# Nanobody replacements against sporulation protein YqfC

Target, sporulation protein YqfC from a Clostridiales bacterium (possibly one domain of it): MFDKIKNLQIFTTGKELRDRVNEHWIQIEGRRKLVLENCKKVLYCDDNEVRLQSDFVVKITGTSLELKSLCNDYMAVVGYIRQIEFES

Starting nanobody (VHH): QVQLVESGGGSVQAGGSLRLSCAASGNIKHILMMGWFRQAPGKEREGVAALVRVLGKTYYADSVKGRFTVSLDNAKNTVYLQMNSLKPEDTALYYCAAAFNFDLAKLLGPDEYDYWGQGTQVTVSA

Predicted complex (target, then binder):
Amino acid sequence: MFDKIKNLQIFTTGKELRDRVNEHWIQIEGRRKLVLENCKKVLYCDDNEVRLQSDFVVKITGTSLELKSLCNDYMAVVGYIRQIEFES
Amino acid sequence: QVQLVESGGGSVQAGGSLRLSCAASGNIKHILMMGWFRQAPGKEREGVAALVRVLGKTYYADSVKGRFTVSLDNAKNTVYLQMNSLKPEDTALYYCAAAFNFDLAKLLGPDEYDYWGQGTQVTVSA
Repeated sequence: MFDKIKNLQIFTTGKELRDRVNEHWIQIEGRRKLVLENCKKVLYCDDNEVRLQSDFVVKITGTSLELKSLCNDYMAVVGYIRQIEFES
Repeated sequence: QVQLVESGGGSVQAGGSLRLSCAASGNIKHILMMGWFRQAPGKEREGVAALVRVLGKTYYADSVKGRFTVSLDNAKNTVYLQMNSLKPEDTALYYCAAAFNFDLAKLLGPDEYDYWGQGTQVTVSA
């Protein structure tokens, strides 16, 4: 799993701290796109705020935010991202 | 505070079609997903179809795939279930449901839904 995401480098709460296989990745592409691996739940979604849950909860705030389901269990938030916050 | 009102139920012969409607009112802006469920007498309530508004995607139980279609009219805040090629086994009380959050693995699970309508009866005769 870890070796399969070669074109993406992300920092998440606990990603570098876990036993290499227990926490899932977040990828941030500039301030326009966040991709969450293994998104289990969508807790909230409007054009200014999205909250997603994988092993942890991430809250994304900004403007013109849209949620997109990508292949291989990736969920993307696209738009103008201003703040990313971990809530767990 | 969300209110869901189903309509469009009735009796039809096998092979026929019906269109159910579910009008949503109240604090509806936070609804992320809507679903259709059904319950025959003595049976558990089962998921039929789900529409995930924030993804623009629809999901169906295997027993209704290709025969049922869920759609949304945003202007009327109304979700529809078009039921074609109806069978006697489709006879049930049909419920509309809405969720303020969702688990991607449980879209047809009744426990994922926060608000429910009163139901509309569909009866399919042989």

The site comprised the target's loop residue C39 and strand residues K40 to C45, L67 to S69 and M75. In the starting nanobody, numbered sequentially along its chain, CDR1 lay against target V42, Y44 and C45. CDR2 covered C45, L67 to S69 and M75, while CDR3 ran along C39 to L43 and formed backbone hydrogen bonds with K40 and V42.

None of these binders was made or tested, and all structures and binding outcomes were computed. Each trial applied several replacements to the working design, the best one up to that point.

## 1. L55I/F102M/L104P

The predicted effect of L55I/F102M/L104P on binding was strongly unfavorable, and the variant could not be placed reliably on the target. Binder L55 had rested on target L67, K68, S69 and M75, while F102 and L104 had made the backbone bonds to target V42 and K40. Proline lacks an amide hydrogen and restricts the backbone, so it may have disrupted that pairing.

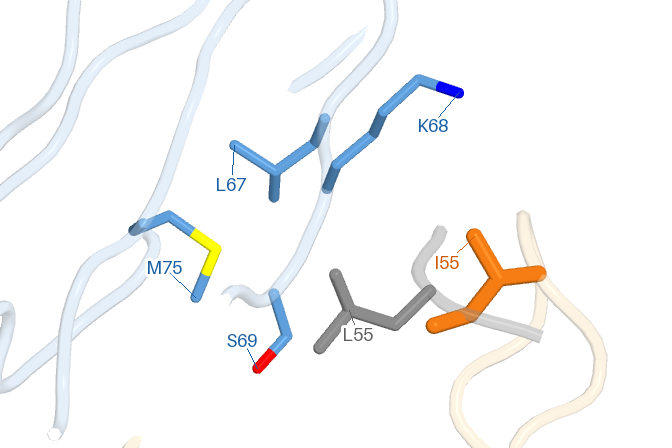
L55I overlaid on the earlier pose beside target L67, K68, S69 and M75, with the old side chain gray, the new one orange and target residues blue. Each close-up shows one of several predicted models, with close polar atoms joined by dashes; the text follows the consensus of the predictions, so the two can differ.

## 2. L32V/L55F/L104I

Benchmarked against the working design, L32V/L55F/L104I ranked far lower for predicted binding and had no dependable pose. Binder L32 had spanned target V42, Y44 and C45, and L104 had touched target C39 and M75. All three replacements were hydrophobic, which suggested that shape also mattered at one or more of these positions.

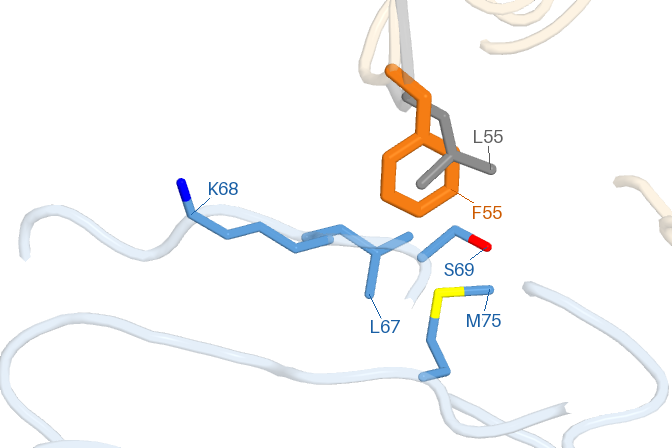
L55F overlaid on the earlier pose, with target L67, K68, S69 and M75.

## 3. L32D/V54H/L55Y/F100N

In this binder, L32D/V54H/L55Y/F100N was predicted to reduce binding sharply, leaving the pose uncertain. Binder V54 had sat against target C45, and F100 had only grazed target L43. Aspartate at 32 would have brought charge to a largely nonpolar patch, and two rings in CDR2 may have crowded it.

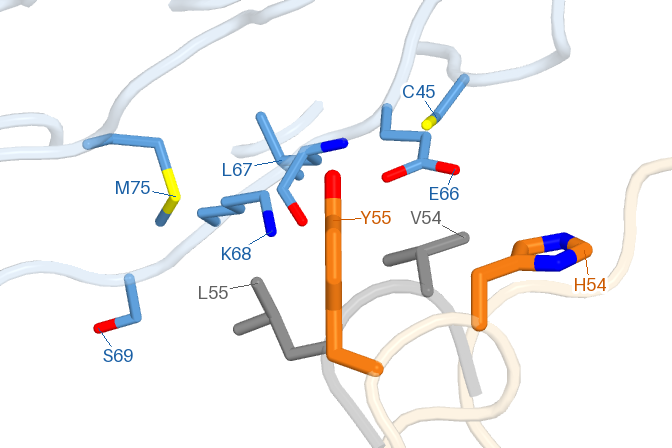
L55Y and V54H overlaid on the earlier pose, with target C45, E66, L67, K68, S69 and M75.

## 4. H30R/F102V

The computed effect of H30R/F102V on binding was favorable. Binder R30 still lay against target Y44, although the histidine's hydrogen bond was gone. V102 kept both the backbone bond and the side-chain contact with target V42, and binder N101 traded its packing on target L43 for a hydrogen bond to that residue's backbone.

Valine suits an extended backbone and may have steadied the pairing, but neither replacement was tried alone. The variant became the working design.

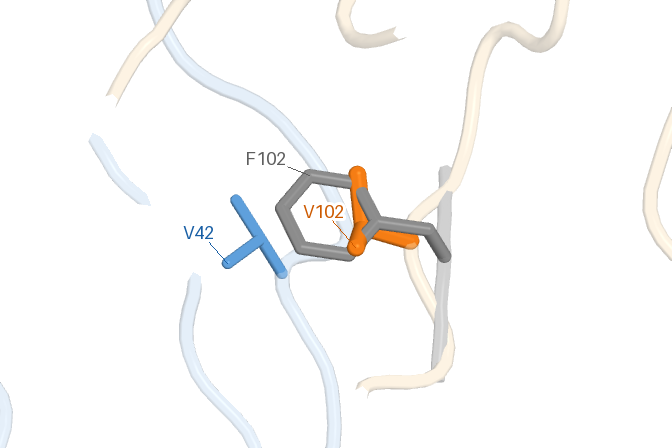
F102V beside target V42.

## 5. L32A/F100A/D103G

Compared with the working design, L32A/F100A/D103G ranked far lower for modelled binding, with no trustworthy placement. The replacements stripped away most of the side chains that had met target V42, Y44 and C45 (binder L32), L43 (F100, marginally) and K41 (D103). Lost packing, lost charge near the lysine and a looser CDR3 were all plausible causes.

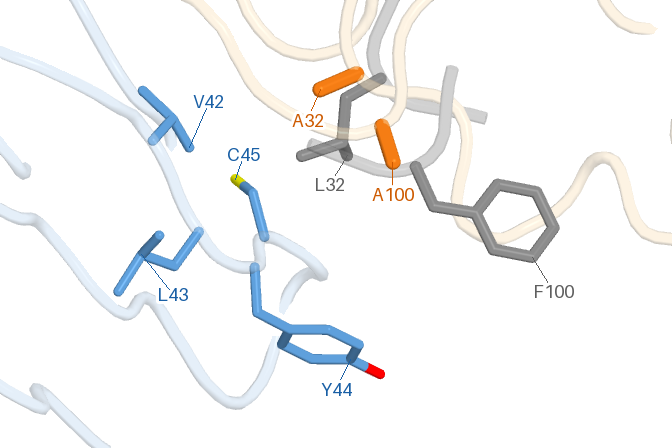
L32A and F100A, with target V42, L43, Y44 and C45.

## 6. R30F/D103N/L104D

R30F/D103N/L104D was expected to reduce binding greatly, and its pose was unresolved. The replacements swapped the arginine on target Y44 for a ring and neutralized the acid beside target K41. They also put a carboxylate where binder L104 had met target C39 and K40. Despite the nearby lysines, that position may have needed a nonpolar side chain.

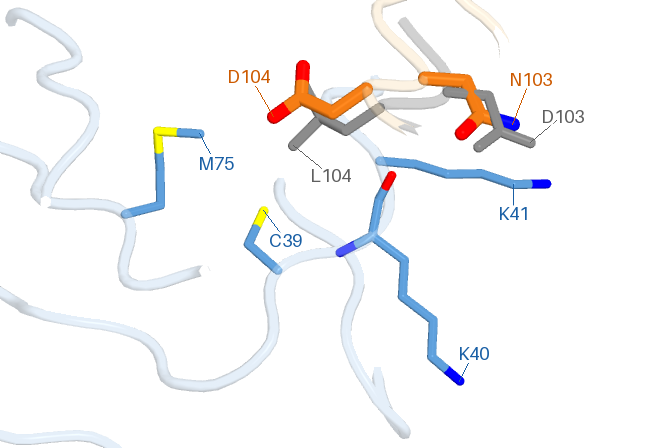
L104D and D103N overlaid on the earlier pose, with target C39, K40, K41 and M75.

## 7. R30E/L55I/N101G

The predicted effect of R30E/L55I/N101G on binding was unfavorable. Binder I55 kept all of the leucine's partners, but E30 made no lasting contact, and binder L32 also lost target Y44. G101 gave up the hydrogen bond to target L43 and only brushed V42. The contacts pointed toward the losses at Y44 and L43, though they did not clear the isoleucine.

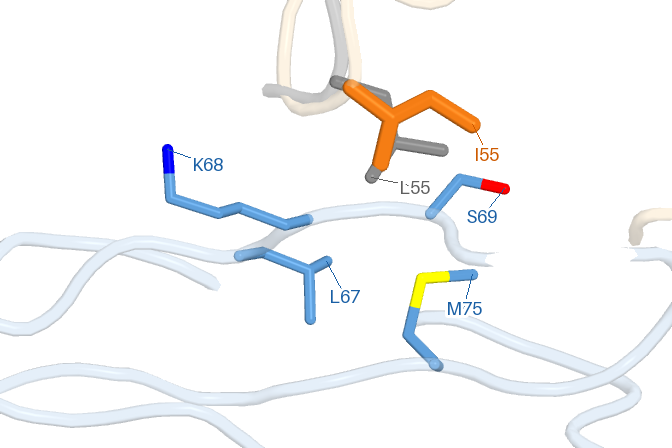
L55I with target L67, K68, S69 and M75.

## 8. R30S/N101M

Benchmarked against the working design, R30S/N101M ranked lower for predicted binding. Binder S30 made no sustained contact, probably because it was too short to reach target Y44. M101 lay against target L43 in place of the asparagine's hydrogen bond. As in trial 7, losses at both sites came together and could not be separated.

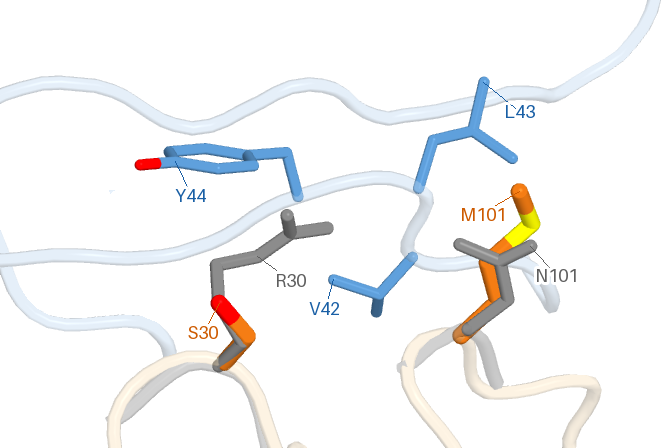
N101M and R30S, with target V42, L43 and Y44.

## 9. I28V/M34Y/L104F

In this binder, I28V/M34Y/L104F was predicted to boost binding. Binder positions 28 and 34 had no persistent target contact before or after. F104 kept the backbone bond and packing with target K40, and reached V42 and M75 where the leucine had touched C39. Binder V54 lost a contact with target L67.

The larger ring plausibly covered more nonpolar surface, although indirect help from the CDR1 replacements remained possible. All three were carried forward.

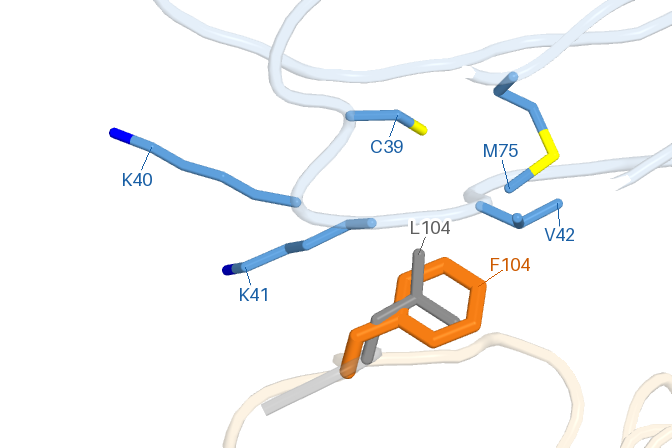
L104F with target C39, K40, K41, V42 and M75.

## 10. L32M/V54L

The modelled effect of L32M/V54L on binding was strongly unfavorable. Binder M32 still touched target V42, Y44 and C45, and L54 still touched C45, so the contacts did not explain the drop. Keeping the same partners with similar chemistry was not enough.

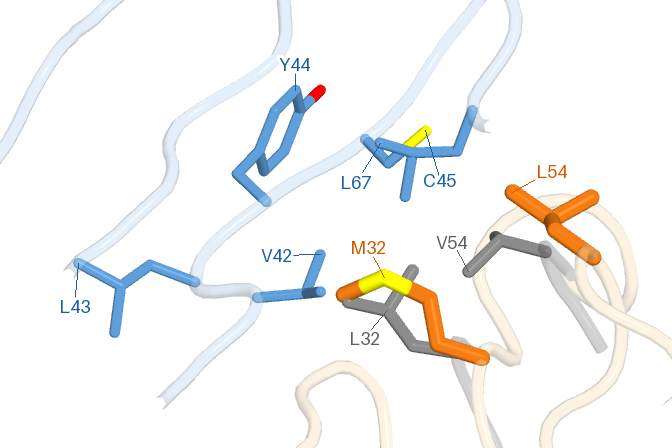
L32M and V54L, with target V42, L43, Y44, C45 and L67.

## 11. L32G/L55T

Set against the working design, L32G/L55T ranked far lower for computed binding. Binder G32 no longer held target V42, Y44 or C45. The smaller, more polar T55 kept target L67, S69 and M75 but lost K68. Binder V54 regained target L67, which apparently did not make up for the missing leucine surfaces.

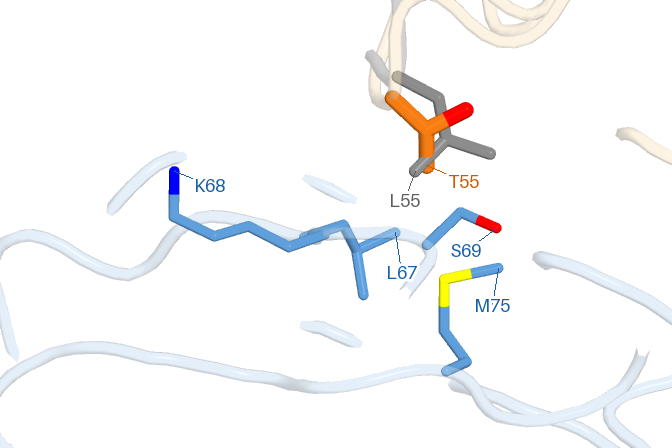
L55T with target L67, K68, S69 and M75.

## 12. L32P/V54I/L55Y/K57N

L32P/V54I/L55Y/K57N was predicted to reduce binding severely, and no credible pose emerged. Proline may have bent CDR1 where it met target V42 to C45. The other replacements enlarged the side chains on target C45 and L67 and shortened the one on target S69, so no single cause stood out.

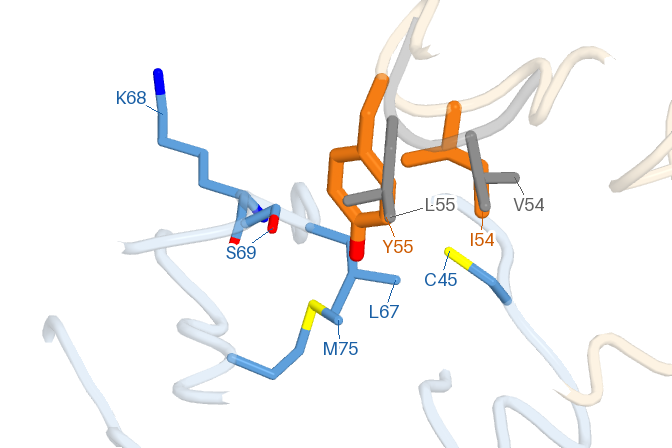
L55Y and V54I overlaid on the earlier pose, with target C45, L67, K68, S69 and M75.

## 13. V52I/N101E/D111S/E112G

The predicted effect of V52I/N101E/D111S/E112G on binding was favorable. Binder N101 had by then only skimmed target V42 and L43, whereas E101 settled against L43. Binder F104 also picked up target C39. Positions 52, 111 and 112 made no steady contact in either form.

M101 had also touched target L43 in a lower-ranked variant, so that contact alone did not ensure a gain. Glutamate's charge near target K40 and K41, or a shift in CDR3 shape, may have contributed. The variant became the working design.

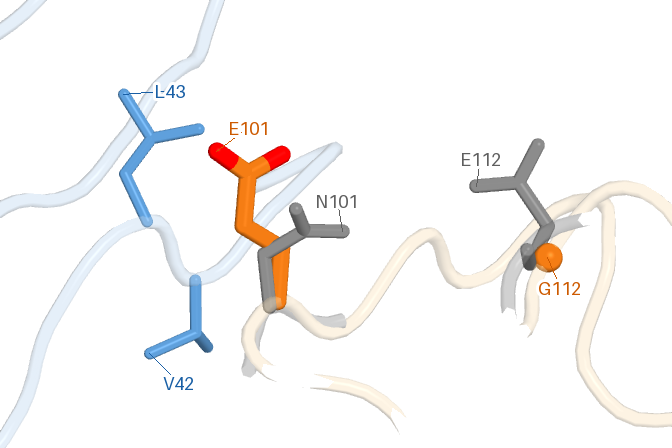
N101E and E112G, with target V42 and L43.

## 14. R30V/L55Q/V102M

Benchmarked against the working design, R30V/L55Q/V102M ranked far lower for predicted binding and could not be positioned with confidence. The replacements shortened the side chain on target Y44, brought a polar amide to target L67 and M75, and put a flexible methionine against target V42. Any of these could have loosened the interface.

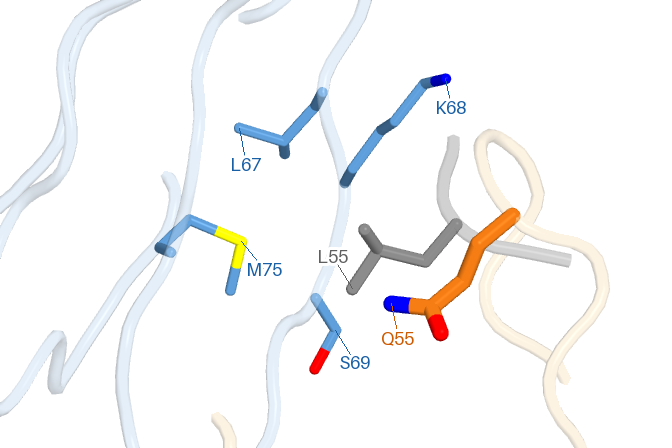
L55Q overlaid on the earlier pose, with target L67, K68, S69 and M75.

## 15. L32D/R53Q/F104I

In this binder, L32D/R53Q/F104I was expected to reduce binding sharply, and the pose was again unreliable. Binder R53 had made no regular target contact. F104, however, had spanned target C39 to V42 and M75, an area isoleucine probably could not cover. Aspartate again took the place of the leucine on target V42, Y44 and C45.

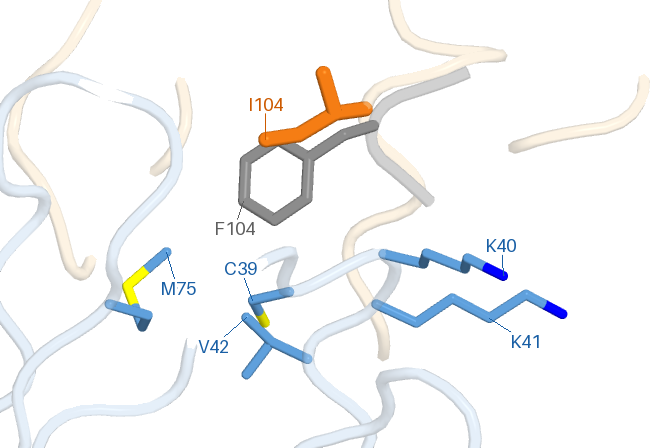
F104I overlaid on the earlier pose, with target C39, K40, K41, V42 and M75.

## 16. V54I/F100Y/V102L

The computed effect of V54I/F100Y/V102L on binding was unfavorable. Binder I54 added target L67 to its C45 contact, Y100 stayed marginal at target L43, and L102 kept the bond and packing with target V42. The losses fell on unchanged residues: binder L32 left target Y44 and C45, and F104 left V42. The larger side chains may have displaced these neighbors.

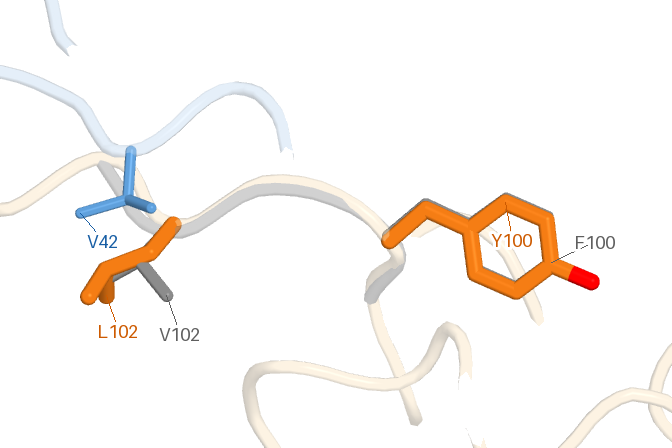
V102L and F100Y, with target V42.

## The final design and what the target favored

The best design came from trial 13 and carried I28V/H30R/M34Y/V52I/N101E/F102V/L104F/D111S/E112G. It ranked far above the start for predicted binding, and its interface was modelled with confidence.

Final nanobody: QVQLVESGGGSVQAGGSLRLSCAASGNVKRILMYGWFRQAPGKEREGVAALIRVLGKTYYADSVKGRFTVSLDNAKNTVYLQMNSLKPEDTALYYCAAAFEVDFAKLLGPSGYDYWGQGTQVTVSA

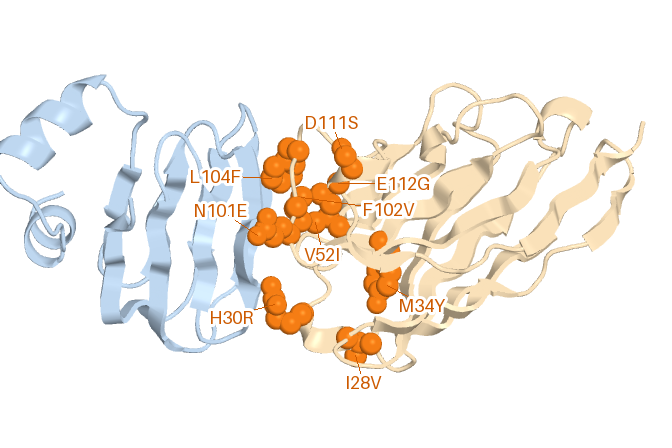
The final complex, with the target pale blue, the binder pale orange and side chains that differ from the start as orange spheres.

The predictions favored a CDR3 paired with the target's backbone at K40 and V42. Compact valine suited binder position 102, and a broad aromatic ring suited 104, where it covered target C39 to V42 and M75. Binder E101 lay on target L43 and D103 beside K41.

In the other loops, they favored binder L32 across target V42, Y44 and C45, a long arginine at 30 against Y44, and a small hydrophobic valine at 54 on C45. Binder L55 covered target L67 to S69 and M75, with K57 hydrogen-bonded to S69.

Every variant that replaced binder L32, V54, L55 or D103 ranked lower for predicted binding, even when the chemistry was similar. So did those with proline, aspartate or isoleucine at 104, methionine or leucine at 102, or a replacement for R30. The predictions argued for avoiding these changes, though each was seen only in combination with others.